# Changes to an antibody Fv against a repressor of flagellae

The target is the repressor of flagellae from Vibrio scophthalmi: MNLGENIKLKRELLGISRAELIDRSGVSTAQMSRIERGEQKNPNLETLVAIATALNTSIDEIVFGEESASSSYLGKVIESLPDGKKAFIKELVKLTVMSSSSEELDRNLKQ

The starting Fv, with heavy (HC) and light (LC) chains each numbered sequentially: VH: QVQLVQSGSEVKKPGASVTVSCKASGYTFTKGSIHWVRQAPGQGLEWIGWISAKNGNTNYGQKFEDRVSMTRETSISTAYMELRSLRSDDTAVYYCLTRDWDGDKLRLYWGQGTLVTVSS VL: DIQMTQSPSTLSASVGDRVTITCRASQTIKNYLAWYQQKPGKAPNILIYKASNLYNGVPARFSGGGSGTEFTLTISGLQPDDFATYYCQQTDSLPYTFGQGTKVEIK

Predicted starting complex, target first:
Amino acid sequence: MNLGENIKLKRELLGISRAELIDRSGVSTAQMSRIERGEQKNPNLETLVAIATALNTSIDEIVFGEESASSSYLGKVIESLPDGKKAFIKELVKLTVMSSSSEELDRNLKQ
Amino acid sequence: QVQLVQSGSEVKKPGASVTVSCKASGYTFTKGSIHWVRQAPGQGLEWIGWISAKNGNTNYGQKFEDRVSMTRETSISTAYMELRSLRSDDTAVYYCLTRDWDGDKLRLYWGQGTLVTVSS
Amino acid sequence: DIQMTQSPSTLSASVGDRVTITCRASQTIKNYLAWYQQKPGKAPNILIYKASNLYNGVPARFSGGGSGTEFTLTISGLQPDDFATYYCQQTDSLPYTFGQGTKVEIK
Repeated sequence: MNLGENIKLKRELLGISRAELIDRSGVSTAQMSRIERGEQKNPNLETLVAIATALNTSIDEIVFGEESASSSYLGKVIESLPDGKKAFIKELVKLTVMSSSSEELDRNLKQ
Repeated sequence: QVQLVQSGSEVKKPGASVTVSCKASGYTFTKGSIHWVRQAPGQGLEWIGWISAKNGNTNYGQKFEDRVSMTRETSISTAYMELRSLRSDDTAVYYCLTRDWDGDKLRLYWGQGTLVTVSS
Repeated sequence: DIQMTQSPSTLSASVGDRVTITCRASQTIKNYLAWYQQKPGKAPNILIYKASNLYNGVPARFSGGGSGTEFTLTISGLQPDDFATYYCQQTDSLPYTFGQGTKVEIK
């Protein structure tokens, strides 16, 4: 996903400078620059947690961005369903993934 | 109350090294960072670098990158700045400072300063 | 590195005057600018952060303005305690950089 773009957009929306994000997160200038430019696409979990915490947001929001907002809405709708319908939806997702699956696609979805 | 107490003044010869300490109290040391700034006599302020007390990551100004090392000892809430290969133009007062945020409100605290004099 | 240029370098004023100090950045820093006051032999004291936010405990006669590349510090009704040197600092990106300073002297 566009991790670096999502981080930049979120910090700018919150009025947080790059220097302030570095200061709050403890992520180095070099690494933050690589992440924001998309040169480092897979920082470790500790780094993601530090950035999300500094931005007062979730890892989900910085990884998926605007898609996370849409996914959160869909997730809430699913959770509001009766248990039988929730189970059906989860099974349908499982079958869809299996029918379209490759090992690479499954790995990508787990990220 | 937040307090940053620095080590005492130093006189050094060119080519030597100096280490300035900065002991913090009155806040959670590992939540923030320590910045180092210097001021030569009669001159303005110059940012040297930064260390995260949380994880020890550093950022140095390009001018200092080859000569400065910043460390911290979390168990005693103390940050250290070492400047190597001293020159006469390194004569300055060296300050530590911390930046902390309470929501959107900045809290900023300076140490008292440490005079480093480099003379032959 | 972002260069910060202050004007004037020295300013003579009388108690009660309104004074304005200008700070210009070499590129946009949005509103990420701080103002400091420093008296001889002492560490700087922060006055303003994020261009216009008054630091806690700083008198209301101090105000900050501007954005982008052009910023001002205004002292309305100068007091004897305000004769000092003032510095701007950009806080947009590392390395932080300061203006060269403005000395406010008694006329």

Every structure and outcome here is a computed prediction, and no binding has been measured.

## Loops facing the target's Gly15–Thr29 stretch

Trial 1 changes LC tyrosine 32 to lysine and LC tyrosine 96 to asparagine. The first ring lies against the target's Gly15, Ile16 and Ser17, the second against Ala19 (residues without a chain label are the target's throughout). Predicted affinity is much lower, and the starting design remains the parent. No reliable binding arrangement emerges, perhaps because two flat packing surfaces disappear together.

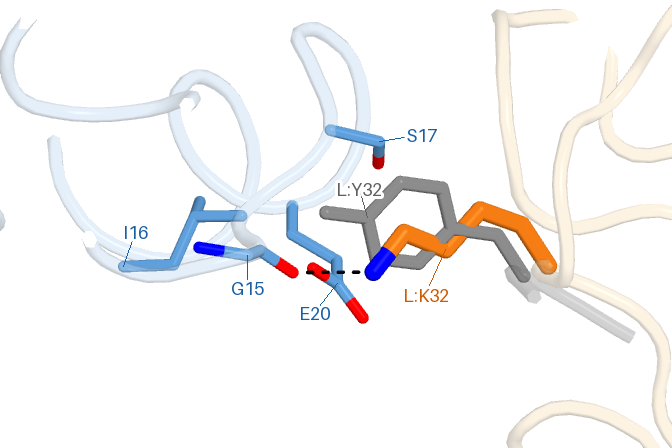
LC tyrosine 32 to lysine beside Gly15, Ile16, Ser17 and Glu20, with the old side chain gray, the new orange and the target blue. Only one of the repeated predictions is pictured each time, with dashes for its possible hydrogen bonds; only those that persist from model to model count as bonds in the text.

Trial 2 changes HC lysine 54 to aspartate, HC asparagine 59 to leucine and HC arginine 99 to tyrosine. The lysine grazes Arg24 and Ser25, the asparagine hydrogen-bonds to Thr29, and the arginine forms a salt bridge with Glu20. The variant is dropped, with far lower predicted affinity. Its placement is uncertain, but leucine cannot supply that hydrogen bond, nor tyrosine the charge.

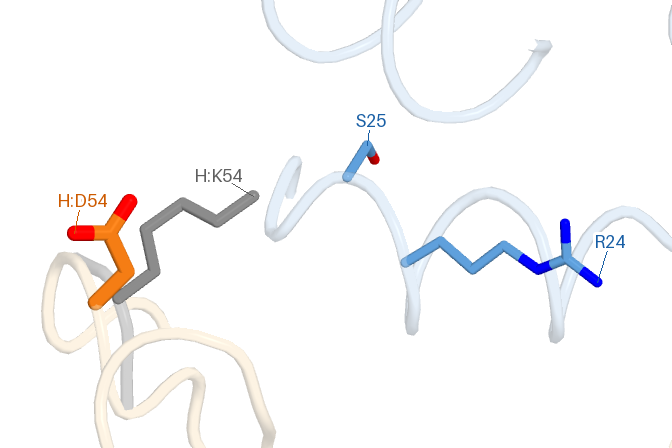
HC lysine 54 to aspartate near Arg24 and Ser25, overlaid on the parent's pose.

Trial 3 changes HC asparagine 57 to aspartate, LC tyrosine 32 to arginine and LC aspartate 92 to glycine. The asparagine hydrogen-bonds to the Gly26 backbone, the tyrosine covers Gly15–Ser17, and the aspartate pairs backbone to backbone with Arg18 and Ala19. Predicted affinity is much lower, so the parent stays. The complex is too uncertain to read, though aspartate lacks asparagine's hydrogen-bond donor and glycine may loosen its loop.

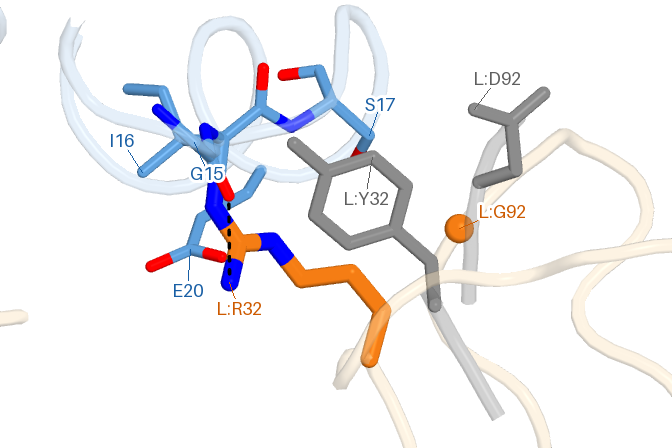
LC tyrosine 32 to arginine and LC aspartate 92 to glycine, with Gly15, Ile16, Ser17 and Glu20.

## The LC face and neighbouring HC loops

Trial 4 changes LC tyrosine 32 to histidine, LC tyrosine 55 to glutamine and LC tyrosine 96 to phenylalanine. The first covers Gly15–Ser17, the second has no lasting contact, and the third rests on Ala19. Predicted affinity is higher, making this the parent. LC His32 packs against Ile16 and Ser17, and LC Phe96 against Ala19, suggesting that smaller rings suffice. The contacts do not explain the gain: the LC Lys30–Glu12 salt bridge goes, as do the contacts of LC Asp92 and LC Leu94 with Ala19.

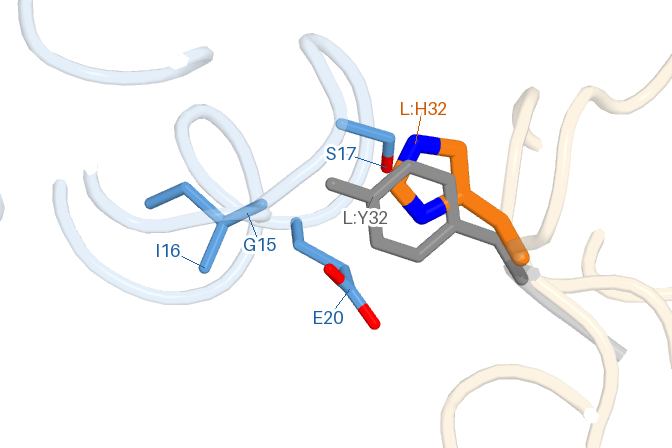
LC tyrosine 32 to histidine beside Gly15, Ile16, Ser17 and Glu20.

Trial 5 changes HC lysine 31 to leucine, HC asparagine 57 to isoleucine and LC leucine 94 to glutamate. These respectively brush Arg24, bond to the Gly26 backbone and pack against Ile22. Far lower predicted affinity rules the set out. No dependable complex is modelled; plausible costs are a missing hydrogen bond and a charge beside nonpolar Ile22.

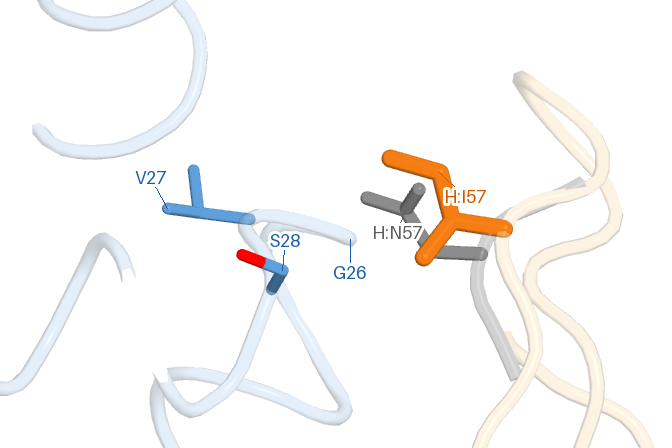
HC asparagine 57 to isoleucine near Gly26, Val27 and Ser28, overlaid on the parent's pose.

Trial 6 changes HC aspartate 104 to asparagine, LC asparagine 53 to threonine and LC threonine 91 to serine. Only the last engages the target, bonding through its backbone to Ser17 and both bonding to and packing against Glu20. With higher predicted affinity, all three carry forward. LC Ser91 preserves those contacts, so the methyl group seems dispensable. The other two still make no persistent contact, and the LC Lys30–Glu12 bridge returns, which may help.

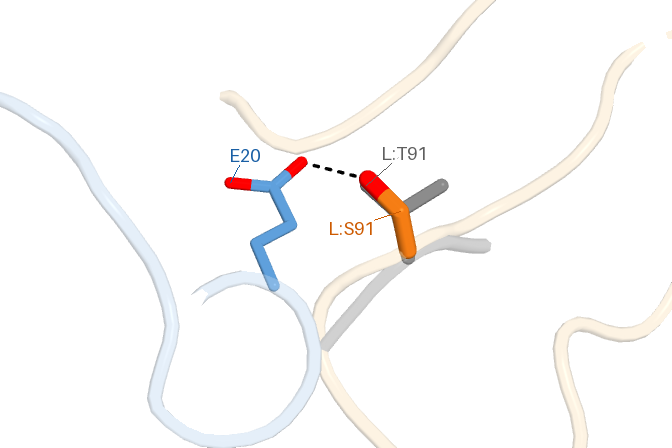
LC threonine 91 to serine beside Glu20.

## Around the target's Asp23 and Gly26

Trial 7 changes HC glycine 32 to alanine and HC leucine 108 to glutamate, neither in regular contact with the target. Predicted affinity is higher, and both join the parent. The effect looks indirect, since neither new residue engages the target. LC His32 gains packing on Gly15 and LC Lys50 bonds to the Leu14 backbone. Meanwhile HC Trp50 loses its Asp23 bond and Gly26 packing, and the Glu12 bridge breaks.

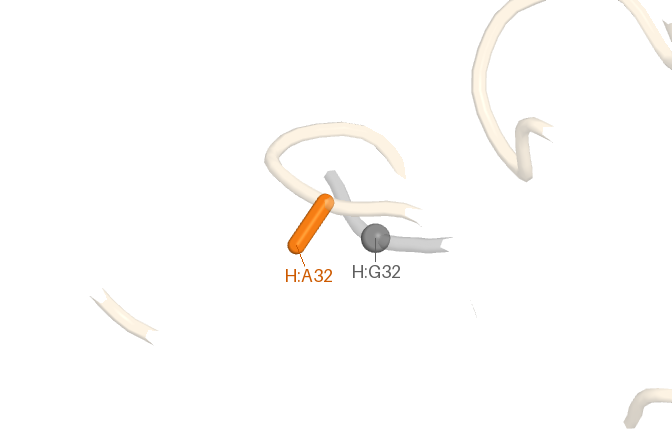
HC glycine 32 to alanine, with no target residue close enough to draw.

Trial 8 changes HC histidine 35 to arginine, HC tryptophan 50 to alanine and LC histidine 32 to threonine. The HC histidine bonds to and packs against Asp23, and the tryptophan lies on Ile22 and Asp23. The LC histidine covers Gly15–Ser17 and bonds to the Gly15 backbone. Predicted affinity is essentially unchanged, and the parent is retained. HC Ala50 only skims Asp23, but HC Arg35 forms a salt bridge with it, LC Phe96 packs against it, and LC Thr32 rests on Glu20. These gains may offset the lost rings.

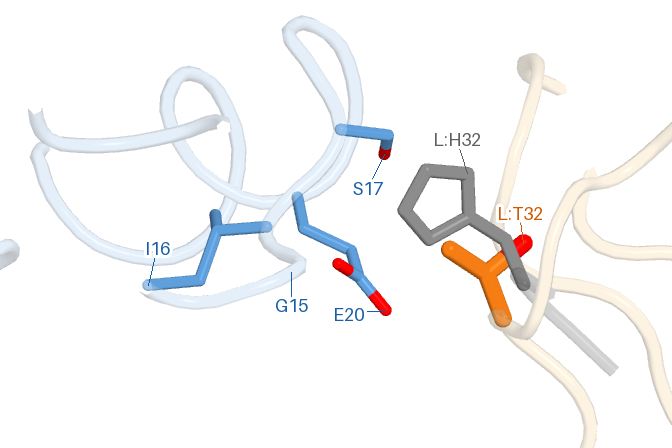
LC histidine 32 to threonine, with Gly15, Ile16, Ser17 and Glu20.

Trial 9 changes HC asparagine 57 to phenylalanine, HC asparagine 104 to histidine and LC serine 93 to threonine. The first bonds to the Gly26 backbone, while the others graze Leu14 and Ala19 respectively. This set is rejected on much lower predicted affinity. HC Phe57 packs against Ser28, HC His104 against Leu14 and LC Lys50 against Gly15, while LC Thr93 loses contact. Extra packing apparently cannot replace the Gly26 bond.

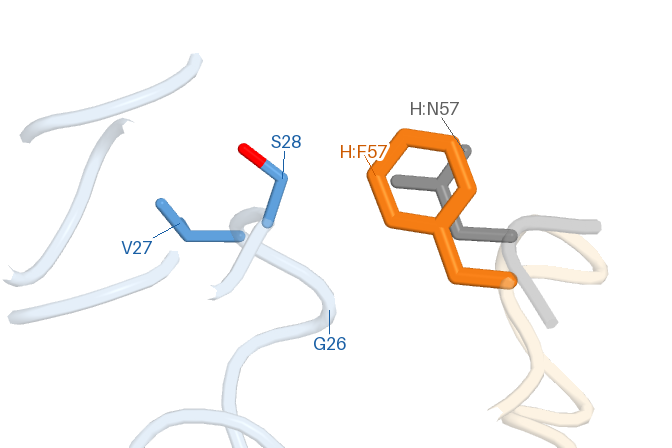
HC asparagine 57 to phenylalanine beside Gly26, Val27 and Ser28.

Trial 10 changes HC serine 33 to tyrosine and LC lysine 50 to tryptophan. They hydrogen-bond to Asp23 and the Leu14 backbone respectively. Predicted affinity is far lower, and neither is kept. The model cannot place this variant with confidence; bulky rings may crowd out both polar contacts.

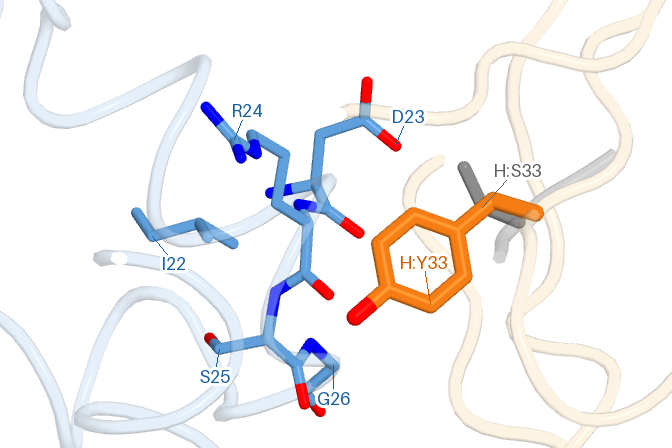
HC serine 33 to tyrosine near Ile22 through Gly26, overlaid on the parent's pose.

## CDR-H3, CDR-L3 and their neighbours

Trial 11 changes HC aspartate 100 to leucine, HC aspartate 102 to serine and HC glycine 103 to aspartate. The aspartates have no stable contacts, and the glycine brushes Arg24 and Asn56. The variant becomes the parent, its predicted affinity higher. Of the three, only HC Asp103 reaches the target, grazing Asn56. Direct contacts offer no explanation, though the loop's shape or reduced negative charge may matter.

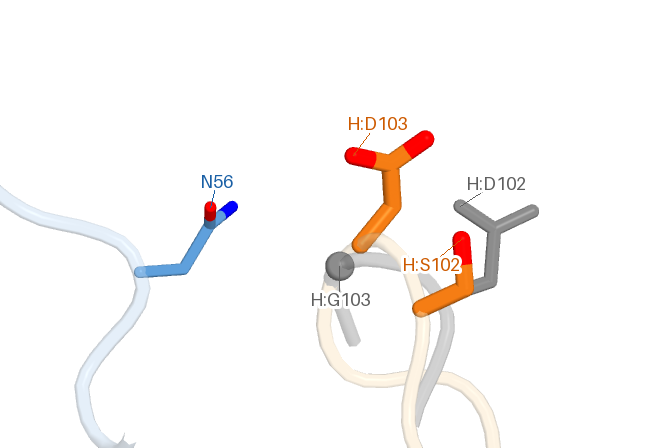
HC glycine 103 to aspartate and HC aspartate 102 to serine, near Asn56.

Trial 12 changes HC asparagine 59 to threonine and LC aspartate 92 to leucine. The former bonds to Thr29; the latter now only skims Ser17 and Ala19. Predicted affinity is lower, so the parent stands. Both replacements keep those contacts, and HC packing on Asp23 and Glu20 increases. However, LC His32 releases Gly15, LC Ser91 loses its Glu20 bond, and LC Lys50 approaches the similarly charged Arg24, suggesting a less favorable LC fit.

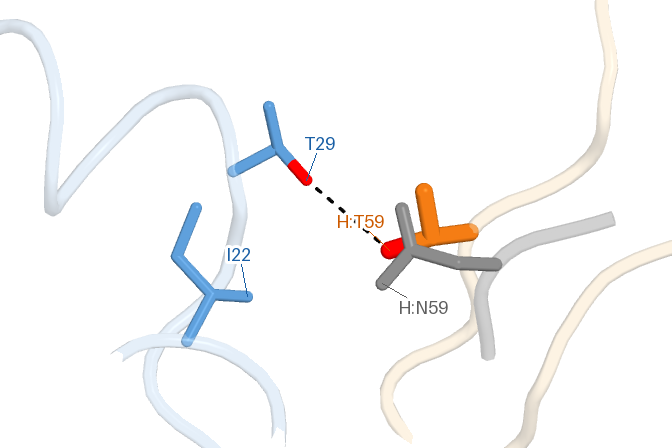
HC asparagine 59 to threonine beside Ile22 and Thr29.

Trial 13 changes HC serine 33 to threonine, LC serine 91 to aspartate and LC phenylalanine 96 to tryptophan. The HC serine bonds to Asp23's side chain and backbone, the LC serine holds Ser17 and Glu20, and the phenylalanine covers Ala19. Much lower predicted affinity leaves the parent in place. HC Thr33 packs against Asp23 but loses the backbone bond, and LC Trp96 leaves Ala19. LC Asp91 keeps only Ser17, probably because Glu20 repels it, and LC His32 lets go of Gly15.

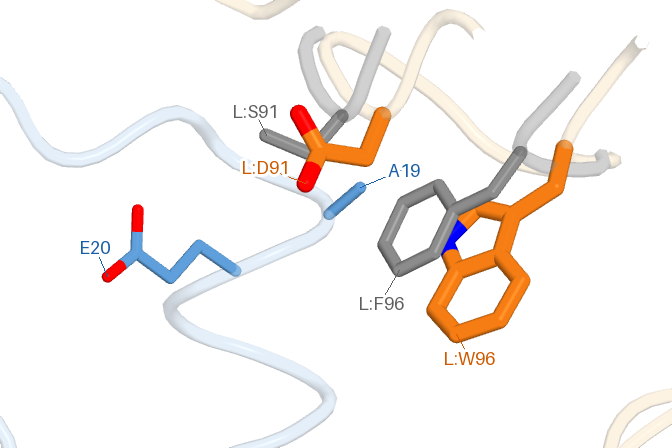
LC serine 91 to aspartate and LC phenylalanine 96 to tryptophan, with Ala19 and Glu20.

Trial 14 changes HC serine 52 to asparagine, HC tryptophan 101 to arginine and LC serine 91 to glutamine. These respectively graze Gly26, pack against Arg24, and hold Ser17 and Glu20. Predicted affinity is far lower, and the set is discarded. HC Asn52 remains peripheral. HC Arg101 forms a salt bridge with Glu20 but sits near Arg24, where repulsion is likely. LC Gln91, perhaps too long, loses Glu20, and the HC His35–Asp23 and LC His32–Gly15 bonds also go.

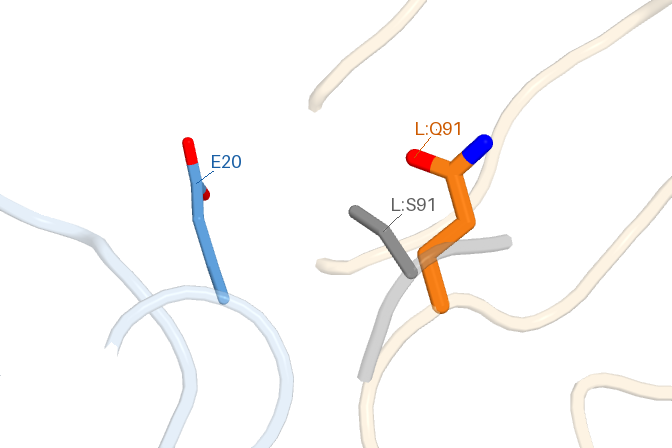
LC serine 91 to glutamine beside Glu20.

Trial 15 changes HC serine 52 to proline, HC asparagine 104 to histidine and LC serine 93 to asparagine. The serines brush Gly26 and Ala19 respectively, while the asparagine now bonds to Arg24 and the Leu14 backbone. The parent stays, as predicted affinity is much lower. HC Pro52 packs against Gly26 and LC Asn93 still grazes Ala19. HC His104 loses both bonds and LC Lys50 nears Arg24, which may explain the drop.

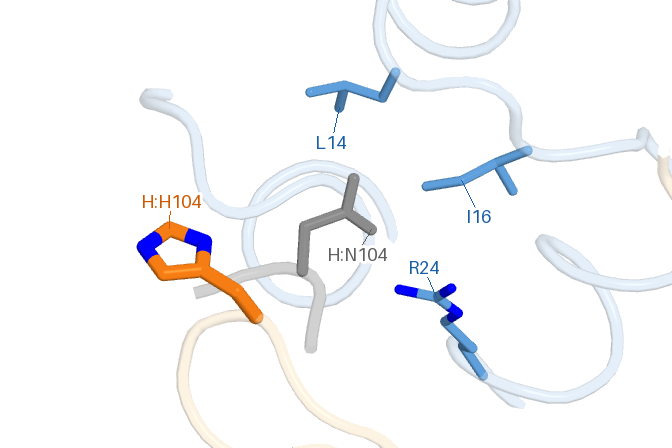
HC asparagine 104 to histidine, with Leu14, Ile16 and Arg24.

## What this target wants

The best design comes from trial 11 and combines the changes of trials 4, 6, 7 and 11, with a confidently modelled interface and much higher predicted affinity than the start: VH: QVQLVQSGSEVKKPGASVTVSCKASGYTFTKASIHWVRQAPGQGLEWIGWISAKNGNTNYGQKFEDRVSMTRETSISTAYMELRSLRSDDTAVYYCLTRLWSDNKLREYWGQGTLVTVSS VL: DIQMTQSPSTLSASVGDRVTITCRASQTIKNHLAWYQQKPGKAPNILIYKASTLQNGVPARFSGGGSGTEFTLTISGLQPDDFATYYCQQSDSLPFTFGQGTKVEIK

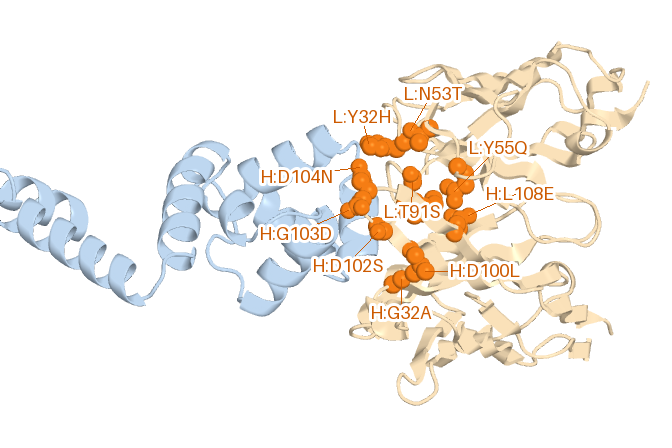
The final complex, target pale blue and binder pale orange, with side chains that differ from the start as orange spheres.

Because changes came in groups, individual preferences are inferences. The predictions favor compact hydrogen-bond donors at the target's acidic residues: HC Ser33 and HC His35 at Asp23, and LC Ser91 at Glu20. They also favor polar side chains along the target's loops, with HC Asn55 and HC Asn57 at Gly26, and HC Asn104 and LC Lys50 at Leu14. HC Asn59 adds a bond to Thr29, and LC Lys30 a salt bridge with Glu12.

Rings supply much of the packing: LC His32 on Gly15–Ser17, LC Phe96 on Ala19, HC Trp101 on Arg24 and HC Trp50 on Ile22 and Asp23. Losing the first and last is tolerated in a variant that also carries HC Arg35. Positions with little direct contact, especially in CDR-H3, are worth exploring.

The predictions disfavor sets that replace HC Asn57, enlarge HC Ser33, put aspartate or glutamine at LC 91, place a long basic side chain at LC 32, or bring positive charge close to Arg24.